# Reading a minibinder's interface with bleomycin resistance protein

The target is bleomycin resistance protein, from a family known for sequestering the antibiotic bleomycin. The site spans helices, strands and loops, and the binder is a helical miniprotein of 93 residues.

Target sequence: MEARLYVYLSYADAPAALEWLQEVGFEIVRRQDGPNDTVVHAEARMGEAVVMLASSDAGYQRPPLVGQSTGQGLYLLVGDVDDFHRRAVAAGGISVIEPEDTEWGSRRSRVLDPQGQEWSAGTYQPGS

Starting binder: GFNFEEDLSKKQQIKIMRIATRAAKKDKEVHKLFAKLILAKREGGEEGQREALKYLLAIVEYLERTGQVASFTEDQLETFYEVLGILREKARQ

The predicted pose of the binder on its target:
């Protein structure tokens, strides 16, 4: 059986989340707006990575940052971790892990976006 | 005590956070305060909300003190001062 995994994110301010995603390097490939400056459904893509998101329809809370993680985050395989991190912070994100080399010969970083969503970027290819 | 989600309307929450985020992109001092605000909001609870009040108020007063409000639209100014009033009232409690 074959499957593909896609993330679906709820944002209090989905228009602002889309701006941040564009500034870090995503392209908005689909956007359906709703009333009162909301987004019913949007898709942002960077290479093969696709993220789905919409405006929150309830008071969803993201988990707190404990040490260096919220306990659930997104991982992006990117070719240039330092560039991604620089863009993410310049766009208003908050560094949690500055770009660093790991013990297994990869490079990684971690940020929170302005609404508290955790994003890691790295050169390690999972599942291979 | 203060509760960001209960004491501010949804429109106020969105608009003030957009103001703060855009300022954080252009002003390093705002960025430092904004980082603390985001971490406090994620911490939650009574302590997290008290710290969120502290840092959001610091941002808003800094923006007023440094004259950055001069670039705001009329709608932004209305929300900005509504929120500032609420934050000051809550800080006195």
């Amino acid at each position: 059986m074959e499957a593909r995994l896609y993330v679906y994110l709820s944002y209090a301010d989905a228009p602002a989340a889309l701006e941040w995603l564009q500034e870090v390097g995503f392209e908005i490939v689909r956007r359906q707006d709703g009333p009162n400056d909301t987004v019913v459904h949007a898709e942002a893509r960077m290479g093969e990575a696709v993220v789905m998101l919409a405006s929150s329809d309830a008071g969803y809370q993201r988990p707190p940052l404990v040490g260096q993680s919220t306990g659930q985050g997104l991982y992006l395989l990117v070719g240039d971790v330092d560039d991604f991190h620089r863009r993410a912070v310049a766009a208003g994100g908050i560094s949690v892990i500055e770009p660093e080399d790991t013990e297994w010969g990869s490079r990684r970083s971690r940020v929170l976006d302005p609404q508290g969503q955790e994003w890691s970027a790295g050169t390690y290819q999972p599942g291979s | 005590g203060f509760n960001f989600e209960e004491d501010l309307s949804k429109k106020q929450q969105i608009k003030i956070m957009r103001i703060a985020t855009r300022a954080a992109k252009k002003d390093k001092e705002v960025h430092k305060l904004f980082a603390k605000l985001i971490l406090a909001k994620r911490e939650g609870g009574e302590e997290g909300q008290r710290e969120a009040l502290k840092y959001l108020l610091a941002i808003v007063e800094y923006l007023e003190r440094t004259g950055q409000v001069a670039s705001f639209t009329e709608d932004q100014l209305e929300t900005f001062y509504e929120v500032l009033g609420i934050l000051r009232e809550k800080a006195r409690q």

Every structure and outcome here comes from computation, with no affinity actually measured. Each candidate adds mutations to the parent, the best binder so far, and is compared with it. In the starting model, binder helix 1 runs past target D13, D37 and E23, while helix 2 lies against target G93, I94, P114 and L65.

## The loops and the two contact helices

Binder S9 lies in a loop and has no lasting contact with the target. What does S9T do?

Result: Predicted affinity is essentially unchanged, and the parent stays. Threonine makes no stable contact either, so its extra methyl group probably has little to act on.

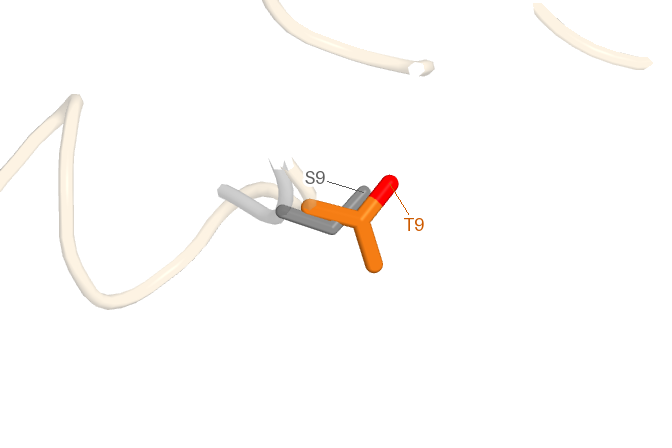
S9T, with no target residue near enough to draw; close-ups show old side chains in gray, new ones in orange and target residues in blue. In every panel, a dashed line is a polar contact in that particular model; a bond that most other predictions lack is treated as absent in the text.

Loop residue E5 makes no stable contact, while in helix 1, I14 rests against target D13 and R22 grazes target E19. How does E5D+I14F+R22L fare?

Result: The candidate is predicted to bind far more weakly and has no reliable placement on the target. A bulkier ring or the lost positive charge could suit this acidic area poorly, but the effects cannot be separated.

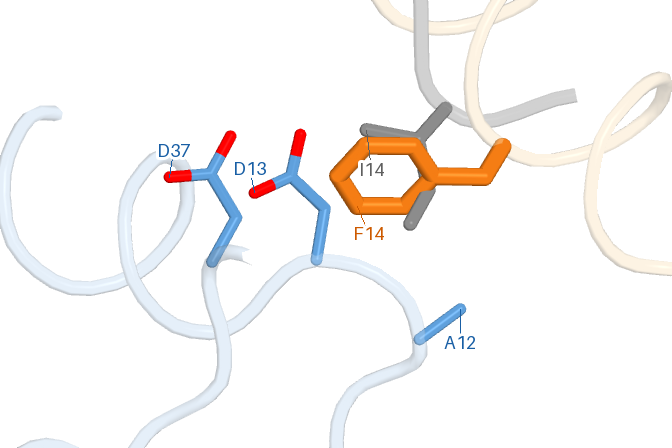
I14F beside target A12, D13 and D37.

F34, in helix 2, lies against target P114. What follows from F34L?

Result: Predicted affinity decreases. L34 only brushes target G92, although binder I38 now reaches P114. Aromatic rings stack well on proline, and the smaller leucine probably cannot replace that flat surface.

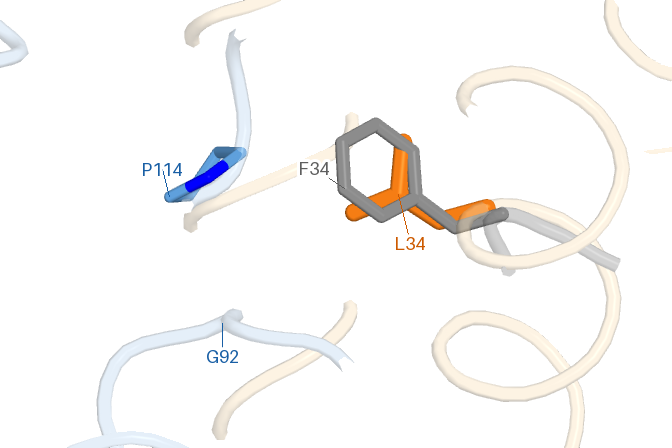
F34L with target G92 and P114.

R18 in helix 1 forms salt bridges with target D13 and D37. In helix 2, F34 covers target P114, and R42 skims target residues 62–65, Q115 and G116. What about R18H+F34R+R42Y?

Result: Predicted affinity falls steeply, and no dependable binding arrangement emerges. Histidine is shorter than arginine and mostly neutral, and R34 puts charge where a nonpolar ring was. Either could contribute, as could the tyrosine.

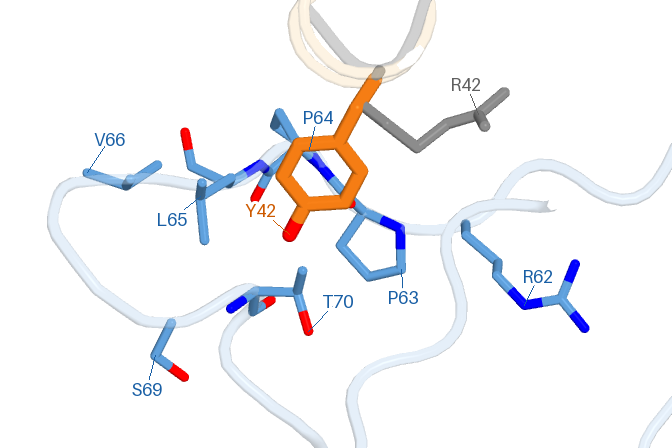
R42Y, overlaid on the parent's pose, near target R62, P63, P64 and L65.

Along helix 1, R18 pairs with target D13 and D37, R22 grazes target E19, and K25 pairs with target E23 while touching A91. What does R18L+R22P+K25I do?

Result: Much weaker binding is predicted, with the binder's position uncertain. These mutations strip positive charge from a helix facing acidic residues, and proline may also disrupt the helix itself.

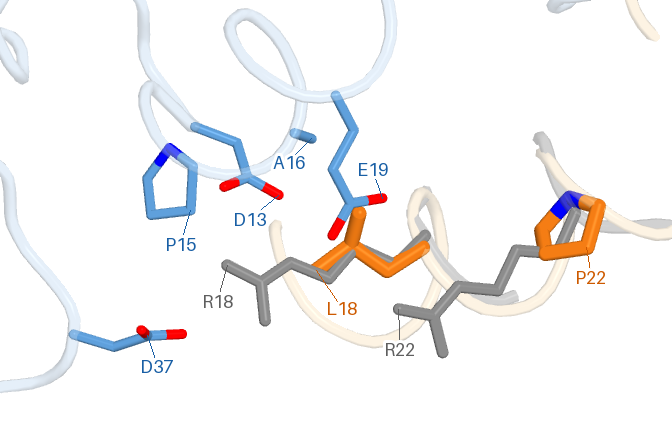
R18L+R22P, overlaid on the parent's pose, with target D13, P15, A16, E19 and D37.

R18 bridges target D13 and D37. In helix 2, H31 hydrogen-bonds to the backbone of target G93, and E43 lightly touches target P64. How does R18D+H31M+E43N compare?

Result: It is predicted to bind far more weakly, and the model cannot place it with confidence. D18 would face like charges, and methionine cannot replace histidine's hydrogen bond, though neither effect is isolated.

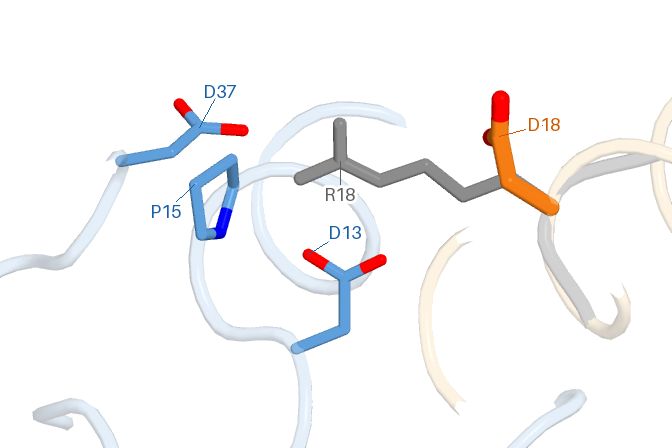
R18D, overlaid on the parent's pose, near target D13, P15 and D37.

K25 pairs with target E23, H31 bonds to the target's G93 backbone, and G48 in helix 3 has no stable contact. What happens with K25R+H31R+G48A?

Result: Predicted affinity decreases sharply, leaving no trustworthy pose. Position 25 keeps its charge, so the size or geometry of the arginines may matter, or G48A may disturb the binder's fold.

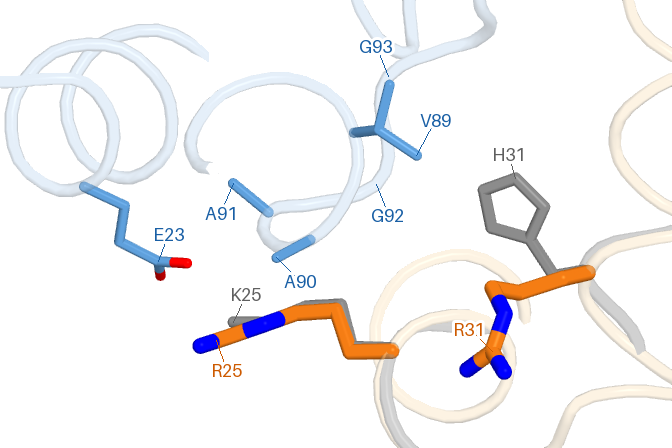
K25R+H31R, overlaid on the parent's pose, with target E23 and residues 89–93.

## Helix 2 and the salt bridges beside it

F34 meets target P114, A35 sits against target I94, and R42 skims the target loop around P63. What is the effect of F34H+A35E+R42E?

Result: The candidate is predicted to bind much more weakly and finds no convincing placement. A polar ring and a charged glutamate may fit poorly against proline and isoleucine, while R42E's share is unknown.

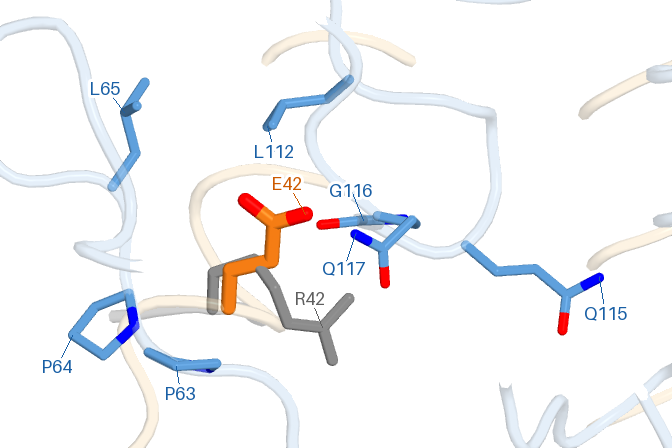
R42E, overlaid on the parent's pose, near target P63, P64, L65, L112 and G116.

E43 in helix 2 makes only glancing contact with target P64. What does reversing its charge with E43K do?

Result: Predicted affinity increases, and this candidate becomes the parent. K43 touches P64 just as lightly, so the contacts do not explain the gain. Longer-range attraction to an acidic target is one possibility.

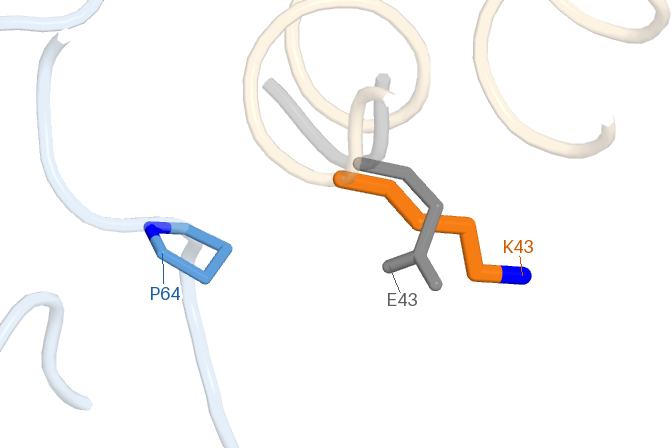
E43K next to target P64.

R18 pairs with target D13 and D37, A35 contacts target I94, and K43 grazes target P64. How does R18Y+A35S+K43L fare?

Result: A large drop in affinity is predicted, and the pose becomes unreliable. Tyrosine cannot form salt bridges, serine adds polarity beside I94, and the recently gained lysine is gone. Any of these might contribute.

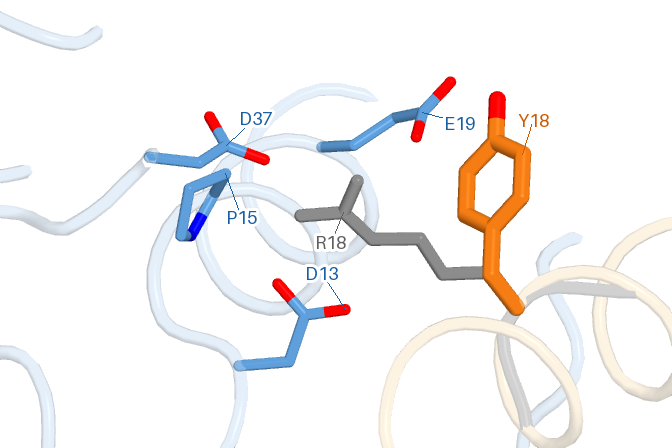
R18Y, overlaid on the parent's pose, with target D13, P15, E19 and D37.

F34 rests on target P114. What does F34K do?

Result: This candidate is predicted to bind far more weakly. K34 merely brushes target G92, I94 and P114, and the binder shifts. Binder H31 and R42 lose their hydrogen bonds to the target backbone at G93 and P63, and R42 leaves the like-charged target R62. Together with F34L, this suggests that the phenyl ring helps seat helix 2.

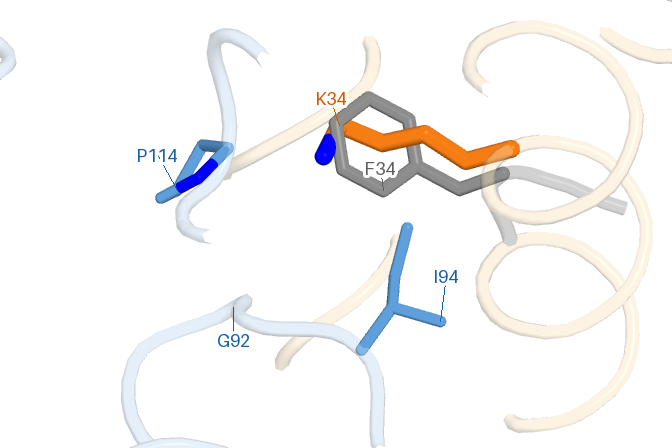
F34K with target G92, I94 and P114.

R18 forms salt bridges with target D13 and D37. What follows from R18K?

Result: Predicted affinity decreases greatly. K18 keeps the bridge to D13 but loses D37. Binder R42 also rearranges, trading target R62, P63 and G116 for L112 and a salt bridge with E118. Charge alone appears insufficient at position 18, where arginine's broad guanidinium group can probably span the aspartates better than lysine's amine.

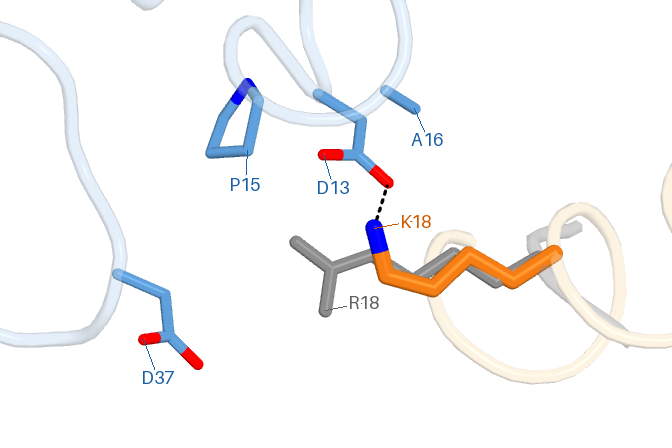
R18K near target D13, P15, A16 and D37.

## The middle of helix 1 and the outlying loops

T21 in helix 1 touches target P114, while loop residues E5 and V69 have no stable contacts. What does E5N+T21W+V69I do?

Result: The candidate is predicted to bind more tightly and becomes the parent, carrying all three mutations forward. W21 lies against target A16, E19, W20 and P114 and hydrogen-bonds to the A91 backbone. Binder R22 gains a salt bridge with target E19, while R42 loses a hydrogen bond to the target's G116 backbone.

N5 and I69 remain without stable contacts. Tryptophan, with its broad ring and hydrogen-bonding NH, is thus a plausible source of the gain, but no candidate tests it alone.

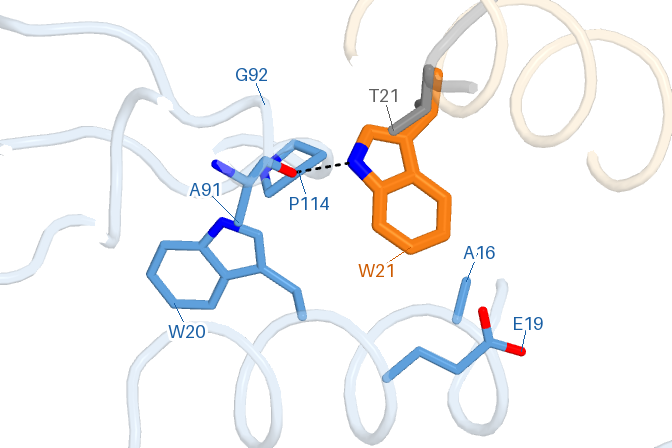
T21W among target A16, E19, W20, A91, G92 and P114.

Loop residue F72 has no lasting contact with the target. What about F72L?

Result: Predicted affinity stays about level, so the mutation is not kept. L72 also makes no stable contact. Binder H31 and R42 pick up hydrogen bonds to the target backbone at V89 and L65, respectively, showing that extra modelled bonds need not bring a gain.

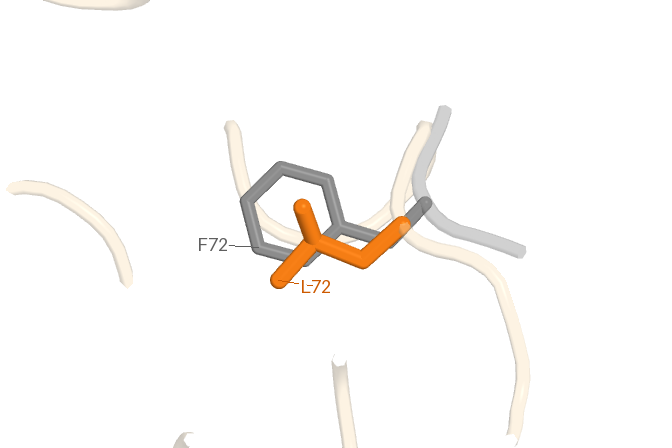
F72L, with no target residue close enough to show.

## The polar contacts and the target's I94 surface

R18 pairs with target D13 and D37, and K25 with target E23. R42 lies against target R62 and G116 and hydrogen-bonds to the P63 backbone. How does R18K+K25Q+R42Q compare?

Result: Far weaker binding is predicted, with no well-defined placement. R18K alone already caused a large predicted loss, so this says little about either glutamine.

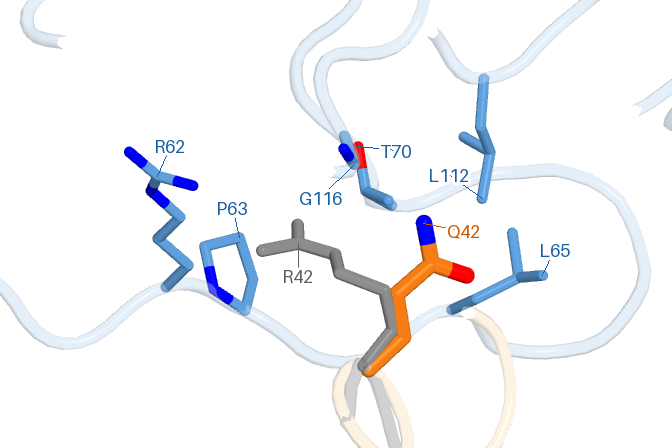
R42Q, overlaid on the parent's pose, near target R62, P63, L65, T70, L112 and G116.

K25 pairs with target E23, while H31 and R42 bond to the target backbone at G93 and P63. What happens with K25S+H31Y+R42L?

Result: Predicted affinity drops substantially, and the binder moves. Y31 keeps the G93 bond, but S25 only grazes target A90, and L42 only skims target Q68, L112 and G116. Losing the E23 salt bridge and the P63 bond may together loosen the interface.

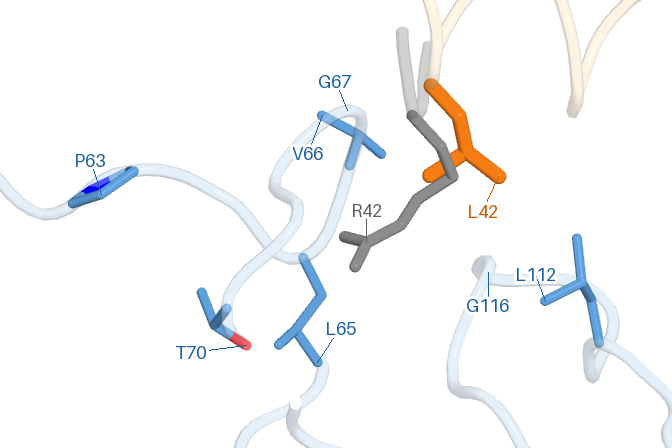
R42L with target P63, L65, V66, G67, T70, L112 and G116.

I38 in helix 2 nestles against target I94. What does I38L do?

Result: The candidate is predicted to bind more weakly. L38 retains I94 and also reaches target P114, so the contacts do not account for the loss. Isoleucine's branching close to the backbone may simply fit better.

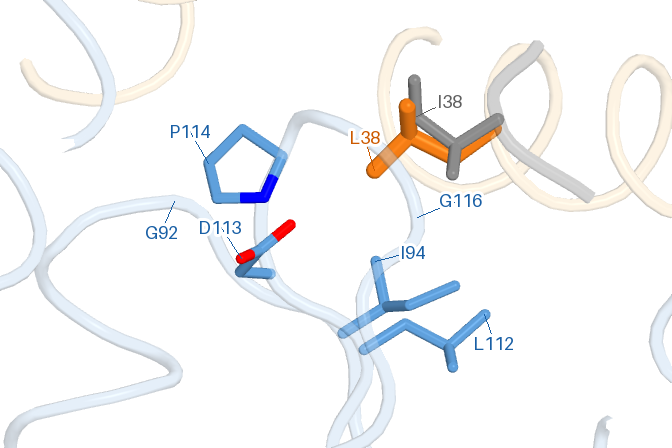
I38L near target G92, I94, L112, D113, P114 and G116.

I14 touches target A12 and D13, K25 pairs with target E23, and H31 bonds to the target's G93 backbone. How does I14A+K25M+H31M fare?

Result: Predicted affinity decreases markedly, and the model settles on no credible pose. Alanine offers less surface, and the methionines can supply neither the salt bridge nor the hydrogen bond. Their separate costs are unknown.

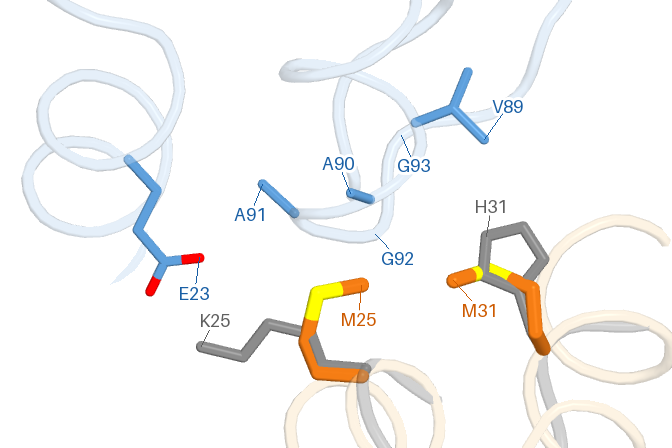
K25M+H31M, overlaid on the parent's pose, with target E23 and residues 89–93.

R42 lies against target R62 and G116 and hydrogen-bonds to the P63 backbone. What does R42Q do alone?

Result: This candidate is predicted to bind more tightly and becomes the parent. Q42 preserves those contacts, while binder R18 and L39 settle against target D13 and L65, respectively. Glutamine probably helps by donating the hydrogen bond without placing positive charge beside R62. The earlier loss with R18K+K25Q+R42Q therefore likely came from the other mutations.

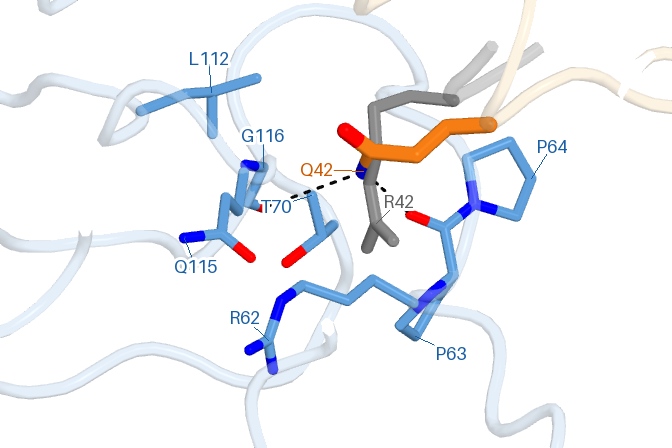
R42Q with target R62, P63, P64, T70, L112, Q115 and G116.

## What this target wants

The best design carries E5N+T21W+R42Q+E43K+V69I. It has a confidently modelled interface and is predicted to bind far more tightly than the starting binder.

Final binder: GFNFNEDLSKKQQIKIMRIAWRAAKKDKEVHKLFAKLILAKQKGGEEGQREALKYLLAIVEYLERTGQIASFTEDQLETFYEVLGILREKARQ

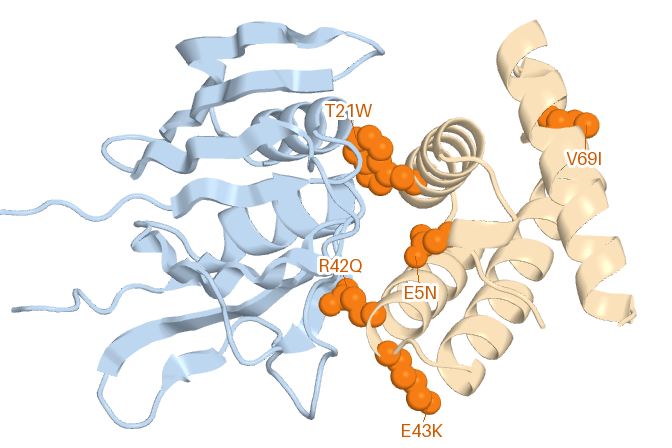
The final complex, with the target in pale blue, the binder in pale orange and side chains that differ from the start as orange spheres.

On helix 1, the predictions favor positive charges facing the target's acidic residues. The clearest is arginine at 18, spanning target D13 and D37. R22 pairs with target E19, and K25 with E19 and E23, though these positions were changed only in combinations. The same caveat applies to I14 against target D13, and to W21, which covers the surface between target W20 and P114.

On helix 2, they favor phenylalanine at 34 against target P114 and isoleucine at 38 against target I94, flanked by nonpolar A35 and L39. H31 supplies a hydrogen bond to the target's G93 backbone. Position 42 does best with a neutral donor, glutamine, beside target R62 and P63, and position 43 prefers lysine to glutamate.

The predictions argue against lysine at 18, leucine or lysine at 34, leucine at 38, and stripping several polar contacts at once. At these positions, a side chain's shape appears to matter even when its charge or hydrophobicity is preserved.